# Shaping a nanobody against a SiaC family protein

The target is a SiaC family regulatory phosphoprotein domain-containing protein from Cytophagales, possibly just one domain of it. The site is a mostly helical surface with a few adjoining loop residues.

Target sequence: MRPLVYEQTRFSPRVIFDAGNGVFEMEGTLMLEDNKVFFQTINRWWRIYQQSPNPQTKIVCKLNYYTLATDNFLMQWLYVLKDIPNVELIWYYNPDDWEMQEYATTYQSNYSFVKLKEEKVR

Starting nanobody: QVQLVESGGGLVQVGGSLRLSCVVSGSDFDGVNVGWYRQAPGKRREMVADIFFPDIINYAGSVKGRFTISRDNAKKTSYLQMNNVKPEDTGVYYCRLGPSSRYWGQGTQVTVSS

Modelled complex:
């Protein structure tokens, strides 16, 4: 399966999804209202991956988001991920960001494969 | 501009029924989490029911079997059907979009009387 790699921009995260090397990382900001192609590409990649997944799938995620469009993407993404065997999503969050903490807690409450970790900010 | 407007609150007798509505405007509704919360006097706001994408429904233990959450995507509306109400169901009921604290309604009062 071909890796999905995106460079970080001011409004979109760095993405490395590489099944061959077992690296699944997304880090940065998701703040663009018009990110439909970006979200569709990521969701399509994971829908293909779930048909022949690795024995273990560990995803590291560190995102900043505040829009309903970002929520819609994350909900669709988590819905695909839930069916991948032995999947784990490590979600790093800033404990000083009350709104982000509420997001992370809500997603973990609905998906047991989501694990929260505090990001050390100093 | 996103707006949420709750309606259908009021006075209801113990054991009675009431249906709350939350109409959403200024946003896409399909594929968005929607939830109902309540706050009784002197208590923290608590989750009552939510619909998590795509159709995962959760209820608080205190209302399970008595309340039903639903949505009509064409009308951008969520409903909370409250049956067999109890005095402890008294409070202000809020609807919410997504897990974000920015998208709350103003609330509608439900008062359960004997």
């Amino acid at each position: 399966m071909r890796p999905l790699v995106y460079e970080q921009t001011r409004f979109s995260p760095r993405v490395i999804f590489d099944a061959g090397n077992g690296v699944f990382e997304m880090e940065g900001t998701l703040m663009l209202e018009d990110n439909k192609v970006f979200f569709q590409t990521i969701n399509r990649w994971w829908r293909i991956y779930q048909q022949s997944p690795n024995p273990q799938t560990k995803i590291v995620c560190k995102l900043n988001y505040y829009t309903l469009a970002t929520d819609n993407f994350l909900m669709q993404w988590l819905y695909v991920l839930k069916d991948i065997p032995n999947v784990e999503l490590i979600w790093y969050y800033n404990p000083d960001d009350w709104e982000m903490q509420e997001y992370a807690t809500t997603y973990q409450s609905n998906y047991s494969f989501v694990k929260l970790k505090e990001e050390k900010v100093r | 501009q996103v707006q949420l407007v709750e309606s259908g609150g009021g006075l209801v007798q113990v054991g009675g029924s009431l249906r709350l509505s939350c109409v959403v405007s200024g946003s896409d509704f399909d594929g968005v989490n929607v939830g109902w919360y309540r706050q009784a006097p002197g208590k923290r706001r608590e989750m009552v029911a939510d619909i998590f994408f795509p159709d995962i429904i959760n209820y608080a233990g205190s209302v399970k079997g008595r309340f039903t959450i639903s949505r009509d995507n064409a009308k951008k509306t969520s409903y909370l059907q409250m049956n067999n109400v109890k005095p402890e169901d008294t409070g202000v009921y809020y609807c919410r979009l997504g897990p974000s604290s920015r998208y709350w309604g103003q609330g509608t009062q439900v008062t359960v009387s004997s």

Residues are numbered sequentially along each chain, not by an antibody scheme. Every structure and effect here is computed, and no binding has been measured.

Each step mutates the working design, the best so far, and is compared with it. We begin with a nanobody that the prediction cannot place reliably on the target.

## The three binding loops

Q: What does F53S+S100E do in CDR2 and CDR3?

A: Predicted binding is weaker. The binder trades an aromatic ring for a small polar group and gains a negative charge, but its placement stays uncertain.

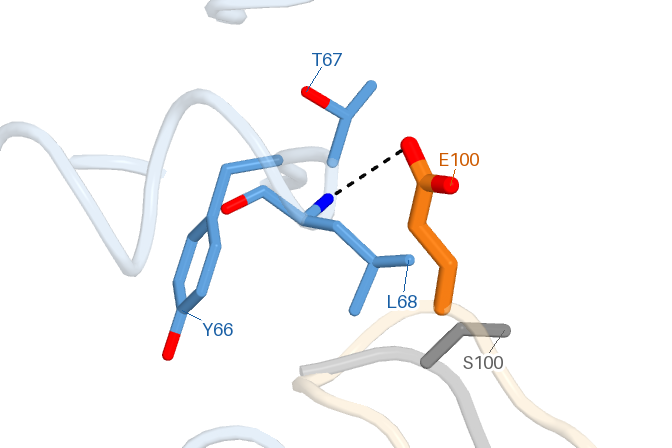
S100E near target Tyr66, Thr67 and Leu68, with the old side chain gray, the new one orange and target residues blue. Throughout, dashed lines are the polar contacts of just the one model drawn; only those that persist from model to model count as bonds in the text.

Q: How about a positive charge, with S100K?

A: This is expected to hurt. Neither version docks convincingly, so there are no contacts to explain why.

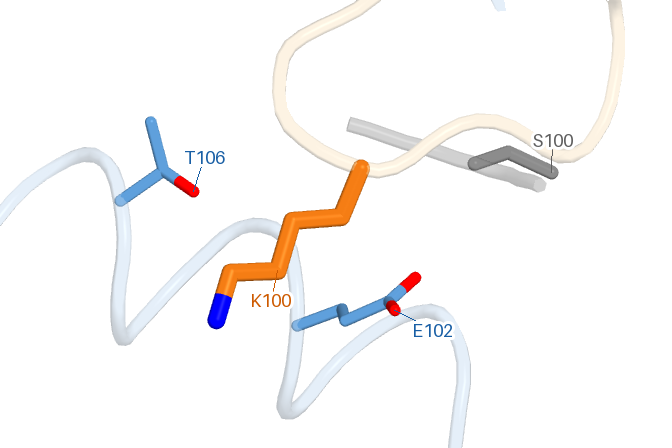
S100K with target Glu102 and Thr106.

Q: What comes of V32P+L97M, in CDR1 and CDR3?

A: The pair weakens predicted binding. Proline restricts the backbone and methionine is more flexible than leucine, but no dependable interface emerges.

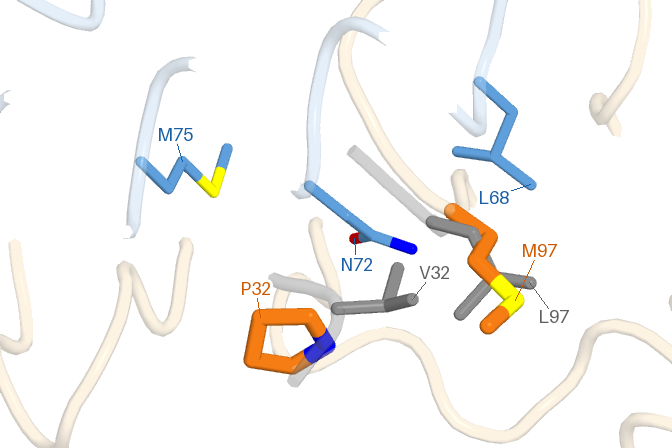
V32P+L97M with target Leu68, Asn72 and Met75.

Q: And N58L in CDR2?

A: It is expected to hurt. A hydrogen-bonding amide gives way to hydrocarbon, and the pose remains unresolved.

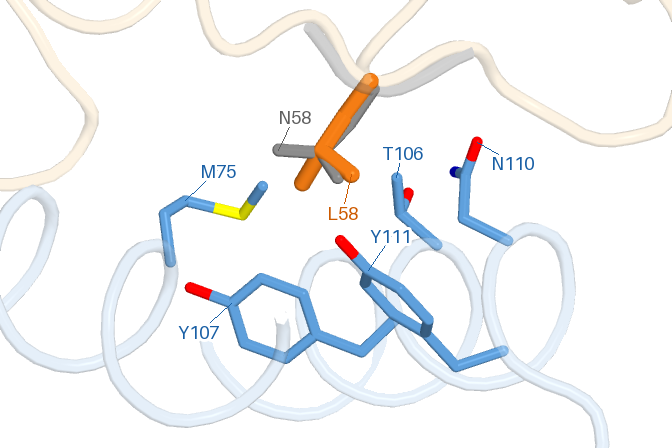
N58L with target Tyr107, Asn110 and Tyr111.

Q: What happens with Y103V at the end of CDR3?

A: Predicted binding drops. The binder loses a broad ring, though without a trustworthy pose the cause is unclear.

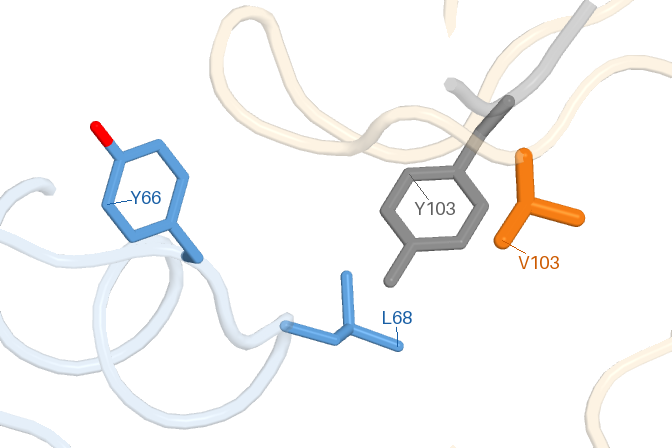
Y103V with target Tyr66 and Leu68.

## Along CDR3

Q: How does R96P+S100D fare?

A: Modelled binding is weaker. The loop loses a positive charge and gains a negative one, still without settling on the target. The starting sequence remains the working design.

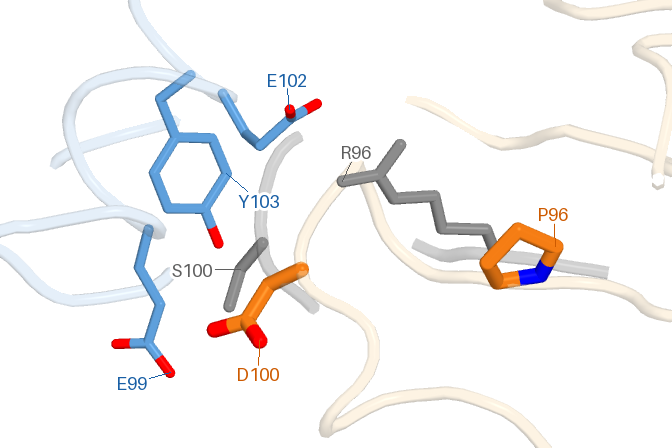
R96P+S100D with target Glu99, Glu102 and Tyr103.

Q: What about P99L+S100K?

A: Predicted binding is stronger, and this becomes the working design. A clear pose appears, with binder Leu99 against target Tyr103, Thr106 and Tyr107. Binder Lys100 lies along target Tyr66 and Tyr103, hydrogen bonding to the latter, and both new residues bond through their backbones to target Asp71.

Proline has no backbone NH, so replacing it may enable this arrangement. Lysine alone was expected to hurt, but leucine is never tried alone, so the credit stays with the pair.

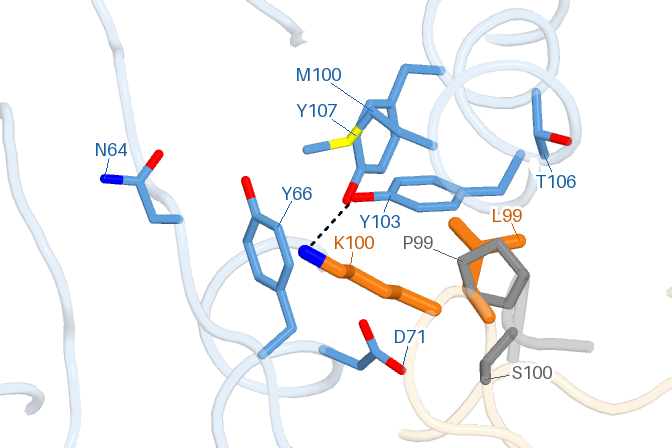
P99L+S100K with target Tyr66, Asp71, Tyr103, Thr106 and Tyr107.

Q: What does R102L change?

A: It is expected to hurt badly. Binder Arg102 forms a salt bridge with target Glu102, which leucine cannot do, and the pose becomes unreliable. This acidic patch appears to need a positive partner.

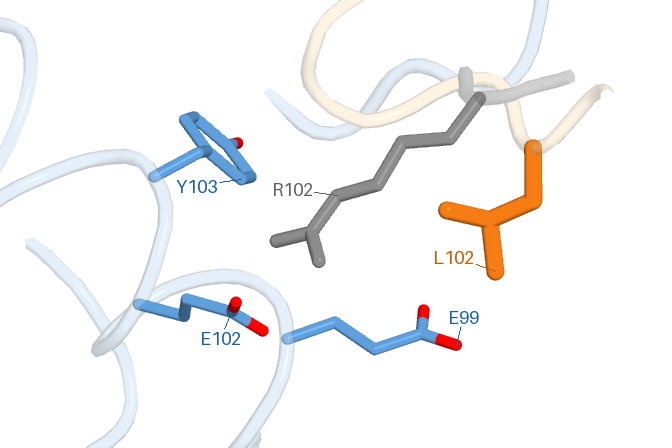
R102L with target Glu99, Glu102 and Tyr103.

Q: And G98S+Y103Q?

A: Predicted binding is much weaker, with no settled pose. Binder Gly98 grazes target Leu68 and Asp71, while binder Tyr103 rests on that same leucine. Crowding by serine or loss of the ring could be responsible.

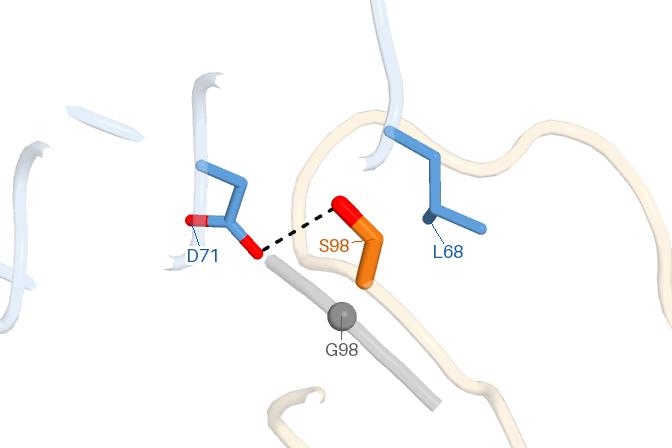
G98S with target Leu68 and Asp71.

Q: Where does L99P+Y103E lead?

A: Modelled binding falls sharply, and the docking turns uncertain. Proline cannot donate binder Leu99's hydrogen bond to target Asp71, and glutamate puts a charge in place of the ring on target Leu68. Their effects cannot be separated here.

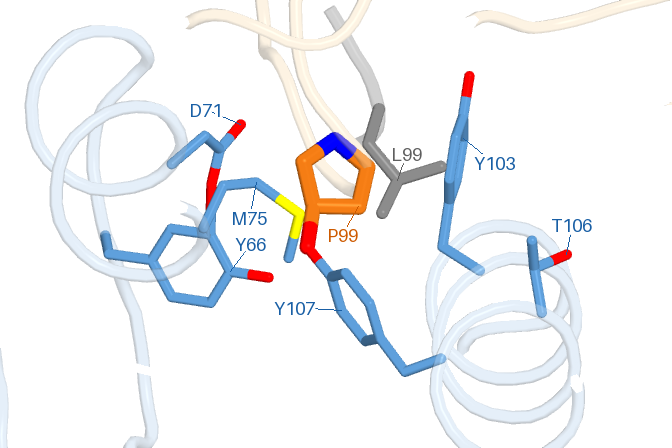
L99P with target Asp71, Tyr103, Thr106 and Tyr107.

## CDR2 and the rim of the site

Q: What is the effect of F52N+P54Q?

A: The pair is expected to hurt a great deal. Binder Phe52 spans target Met75, Thr106, Tyr107, Asn110 and Tyr111, and binder Pro54 meets target Tyr79. Polar amides probably suit this largely hydrophobic surface poorly, and the variant has no clear placement.

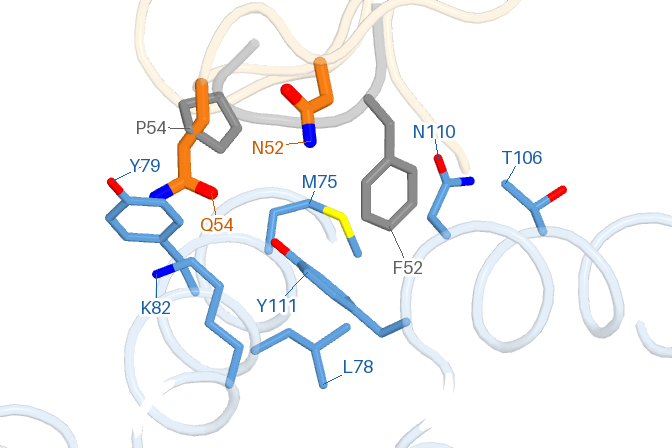
F52N+P54Q, overlaid on the working design's pose, with target Met75, Tyr79, Asn110 and Tyr111.

Q: How does the site take I56F?

A: Predicted binding is weaker. Binder Ile56 sits against target Asn110 and Tyr111. The pose becomes doubtful with phenylalanine, perhaps because the ring is too bulky.

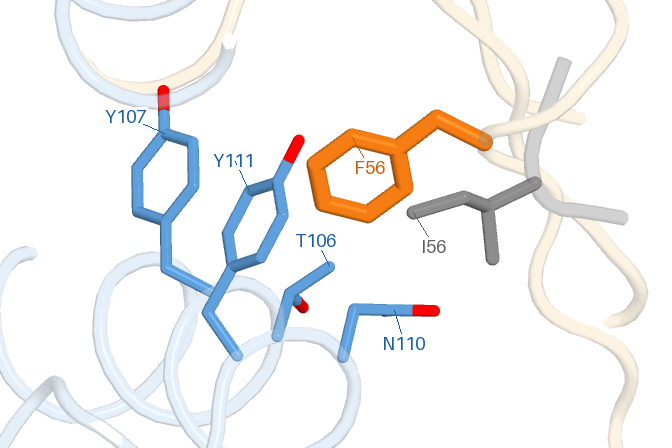
I56F with target Asn110 and Tyr111.

Q: What about V32F+P54A?

A: Expected binding is far weaker, and the pose is no longer dependable. Phenylalanine may crowd target Leu68 and Asn72, where binder Val32 fits. Alanine also removes the proline ring from beside target Tyr79.

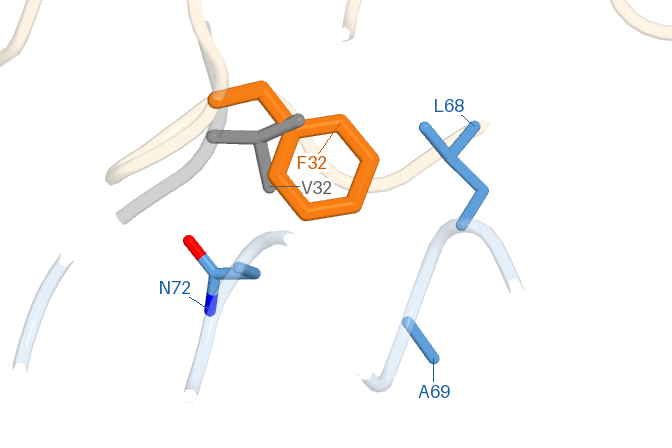
V32F with target Leu68, Ala69 and Asn72.

Q: What does the binder's Y103H do?

A: It is expected to hurt, leaving the placement uncertain. Histidine is smaller and more polar than tyrosine, and may cover target Leu68 less well. Every replacement tried here, alone or paired, has lowered predicted binding.

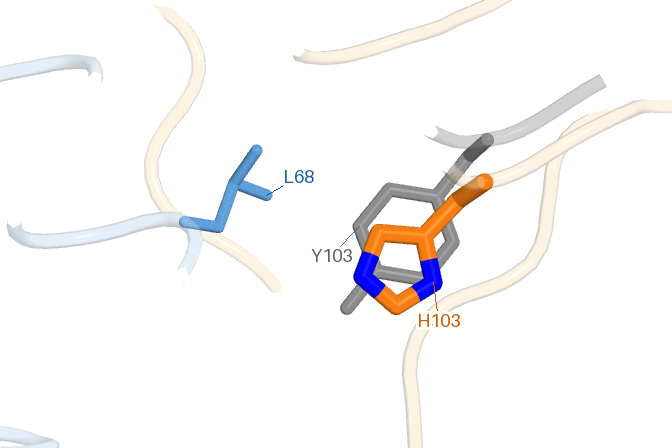
Y103H with target Leu68.

## Around the target's Met75 helix

Q: How does V32A+F53Y turn out?

A: The pair is expected to help and joins the working design. Binder Ala32 leaves target Leu68 and only brushes Asn72. Binder Tyr53 keeps phenylalanine's contacts with target Met75 and Gln76 but loses Tyr79.

The gains lie elsewhere. Binder Asp28 makes a backbone hydrogen bond to target Asn72, binder Lys100 bonds to the backbone of target Tyr65, and binder Ser101 meets target Leu68. The loops may be settling differently, though neither mutation can be credited alone.

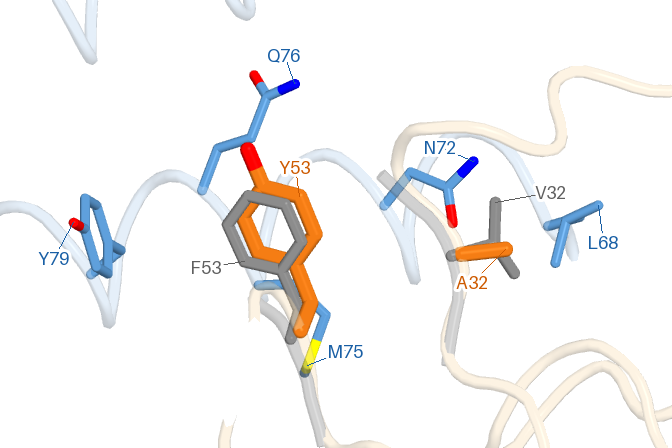
V32A+F53Y with target Leu68, Asn72, Met75, Gln76 and Tyr79.

Q: And F52S+L99Y?

A: Predicted binding weakens. Binder Ser52 swaps phenylalanine's broad packing for a hydrogen bond to target Asn110. Binder Tyr99 keeps its hold on target Asp71, Thr106 and Tyr107, exchanging Tyr103 for Met75.

Binder Tyr53 regains target Tyr79 and binder Arg102 reaches target Glu99, but the recent Asp28 and Ser101 contacts disappear. Losing the ring at 52 is a plausible cause, though it is not isolated.

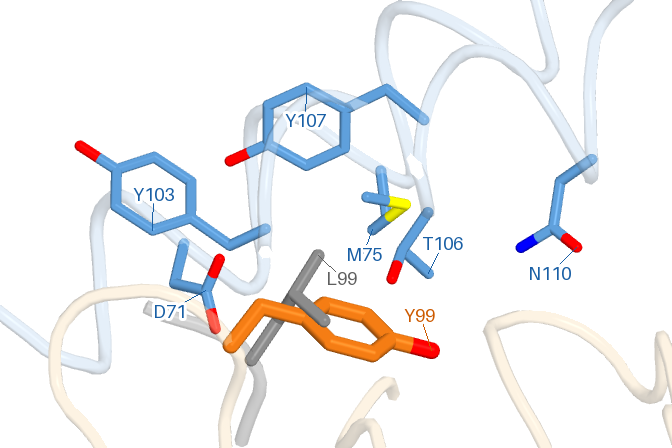
L99Y with target Asp71, Met75, Thr106 and Tyr107.

Q: What happens with N58Y?

A: Predicted binding is much weaker, with no reliable docking. Binder Asn58 hydrogen bonds to target Asn110, and a long ring probably cannot match that geometry. Leucine also fared worse earlier, so a compact polar group seems to suit this spot.

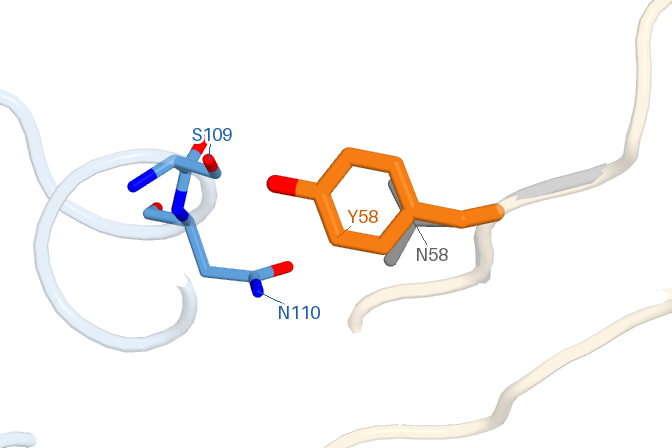
N58Y, overlaid on the working design's pose, with target Ser109 and Asn110.

Q: What comes of N33Y in CDR1?

A: Predicted binding is stronger, and the working design takes it on. Binder Asn33 touches target Met75, while tyrosine reaches both Met75 and Thr106, plausibly covering more nonpolar surface.

Binder Tyr53 returns to target Tyr79, and binder Ser101 bonds to the backbone of target Leu68. In exchange, the Asp28 bond goes, binder Ile56 leaves target Asn110, and binder Leu99 leaves target Tyr103.

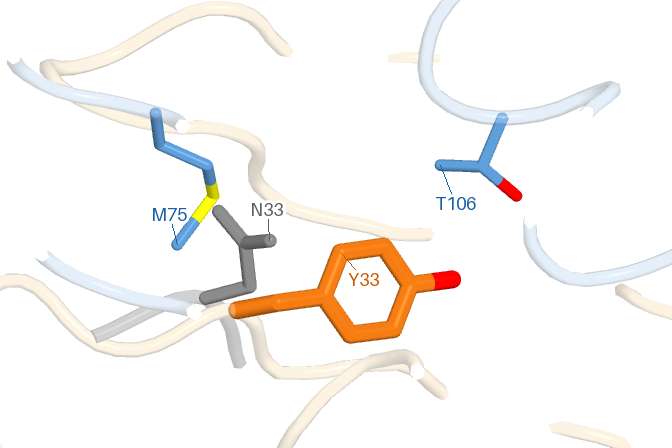
N33Y with target Met75 and Thr106.

Q: How does P54V+L97F fare?

A: It is expected to hurt. Binder Val54 still meets target Tyr79, and binder Phe97 still meets target Leu68. Binder Asp55 and Ile56 also reach Tyr79, and binder Leu99 recovers target Tyr103, while binder Tyr33 loses target Thr106. These contacts do not clearly explain the decline.

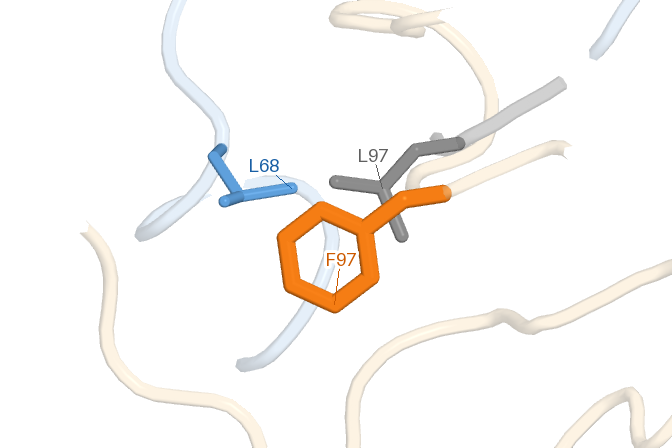
L97F with target Leu68.

## What this target wants

The best design carries V32A+N33Y+F53Y+P99L+S100K. Its predicted binding is far stronger than the starting nanobody's, and its interface is modelled with confidence.

Final nanobody: QVQLVESGGGLVQVGGSLRLSCVVSGSDFDGAYVGWYRQAPGKRREMVADIFYPDIINYAGSVKGRFTISRDNAKKTSYLQMNNVKPEDTGVYYCRLGLKSRYWGQGTQVTVSS

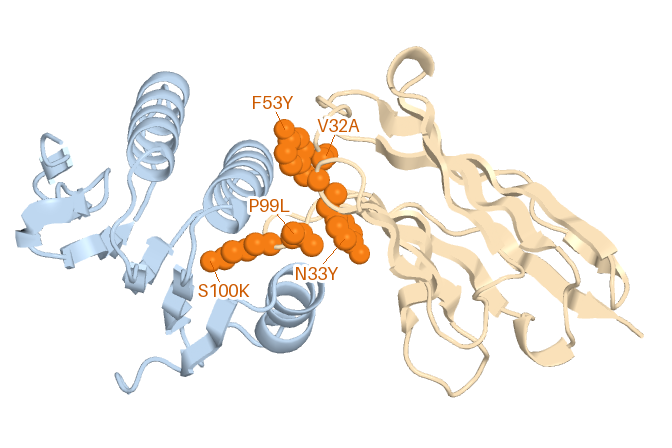
The final complex, with the target pale blue, the binder pale orange and mutated side chains as orange spheres.

The predictions favor aromatic side chains around the target's Met75. Binder Tyr33 also covers target Thr106, binder Phe52 extends to Tyr107, Asn110 and Tyr111, and binder Tyr53 and Pro54 meet Tyr79. At the edge, the binder's small polar Asn58 pairs with target Asn110.

In CDR3, they favor a backbone that can hydrogen bond to target Asp71, as Leu99, Lys100 and Ser101 do. Hydrophobic side chains suit binder position 97, against target Leu68, and position 99, against Met75, Thr106 and Tyr107. Positive charge suits the acidic patch, where binder Arg96 pairs with target Glu102 and binder Arg102 with both Glu99 and Glu102.

On the binder, the predictions argue against removing Arg102 or Tyr103 and against large rings at 56 or 58. With less certainty, since these come from paired mutations, they also disfavor proline at 99, small polar residues at 52, bulk at 32, and replacing Pro54 or Gly98.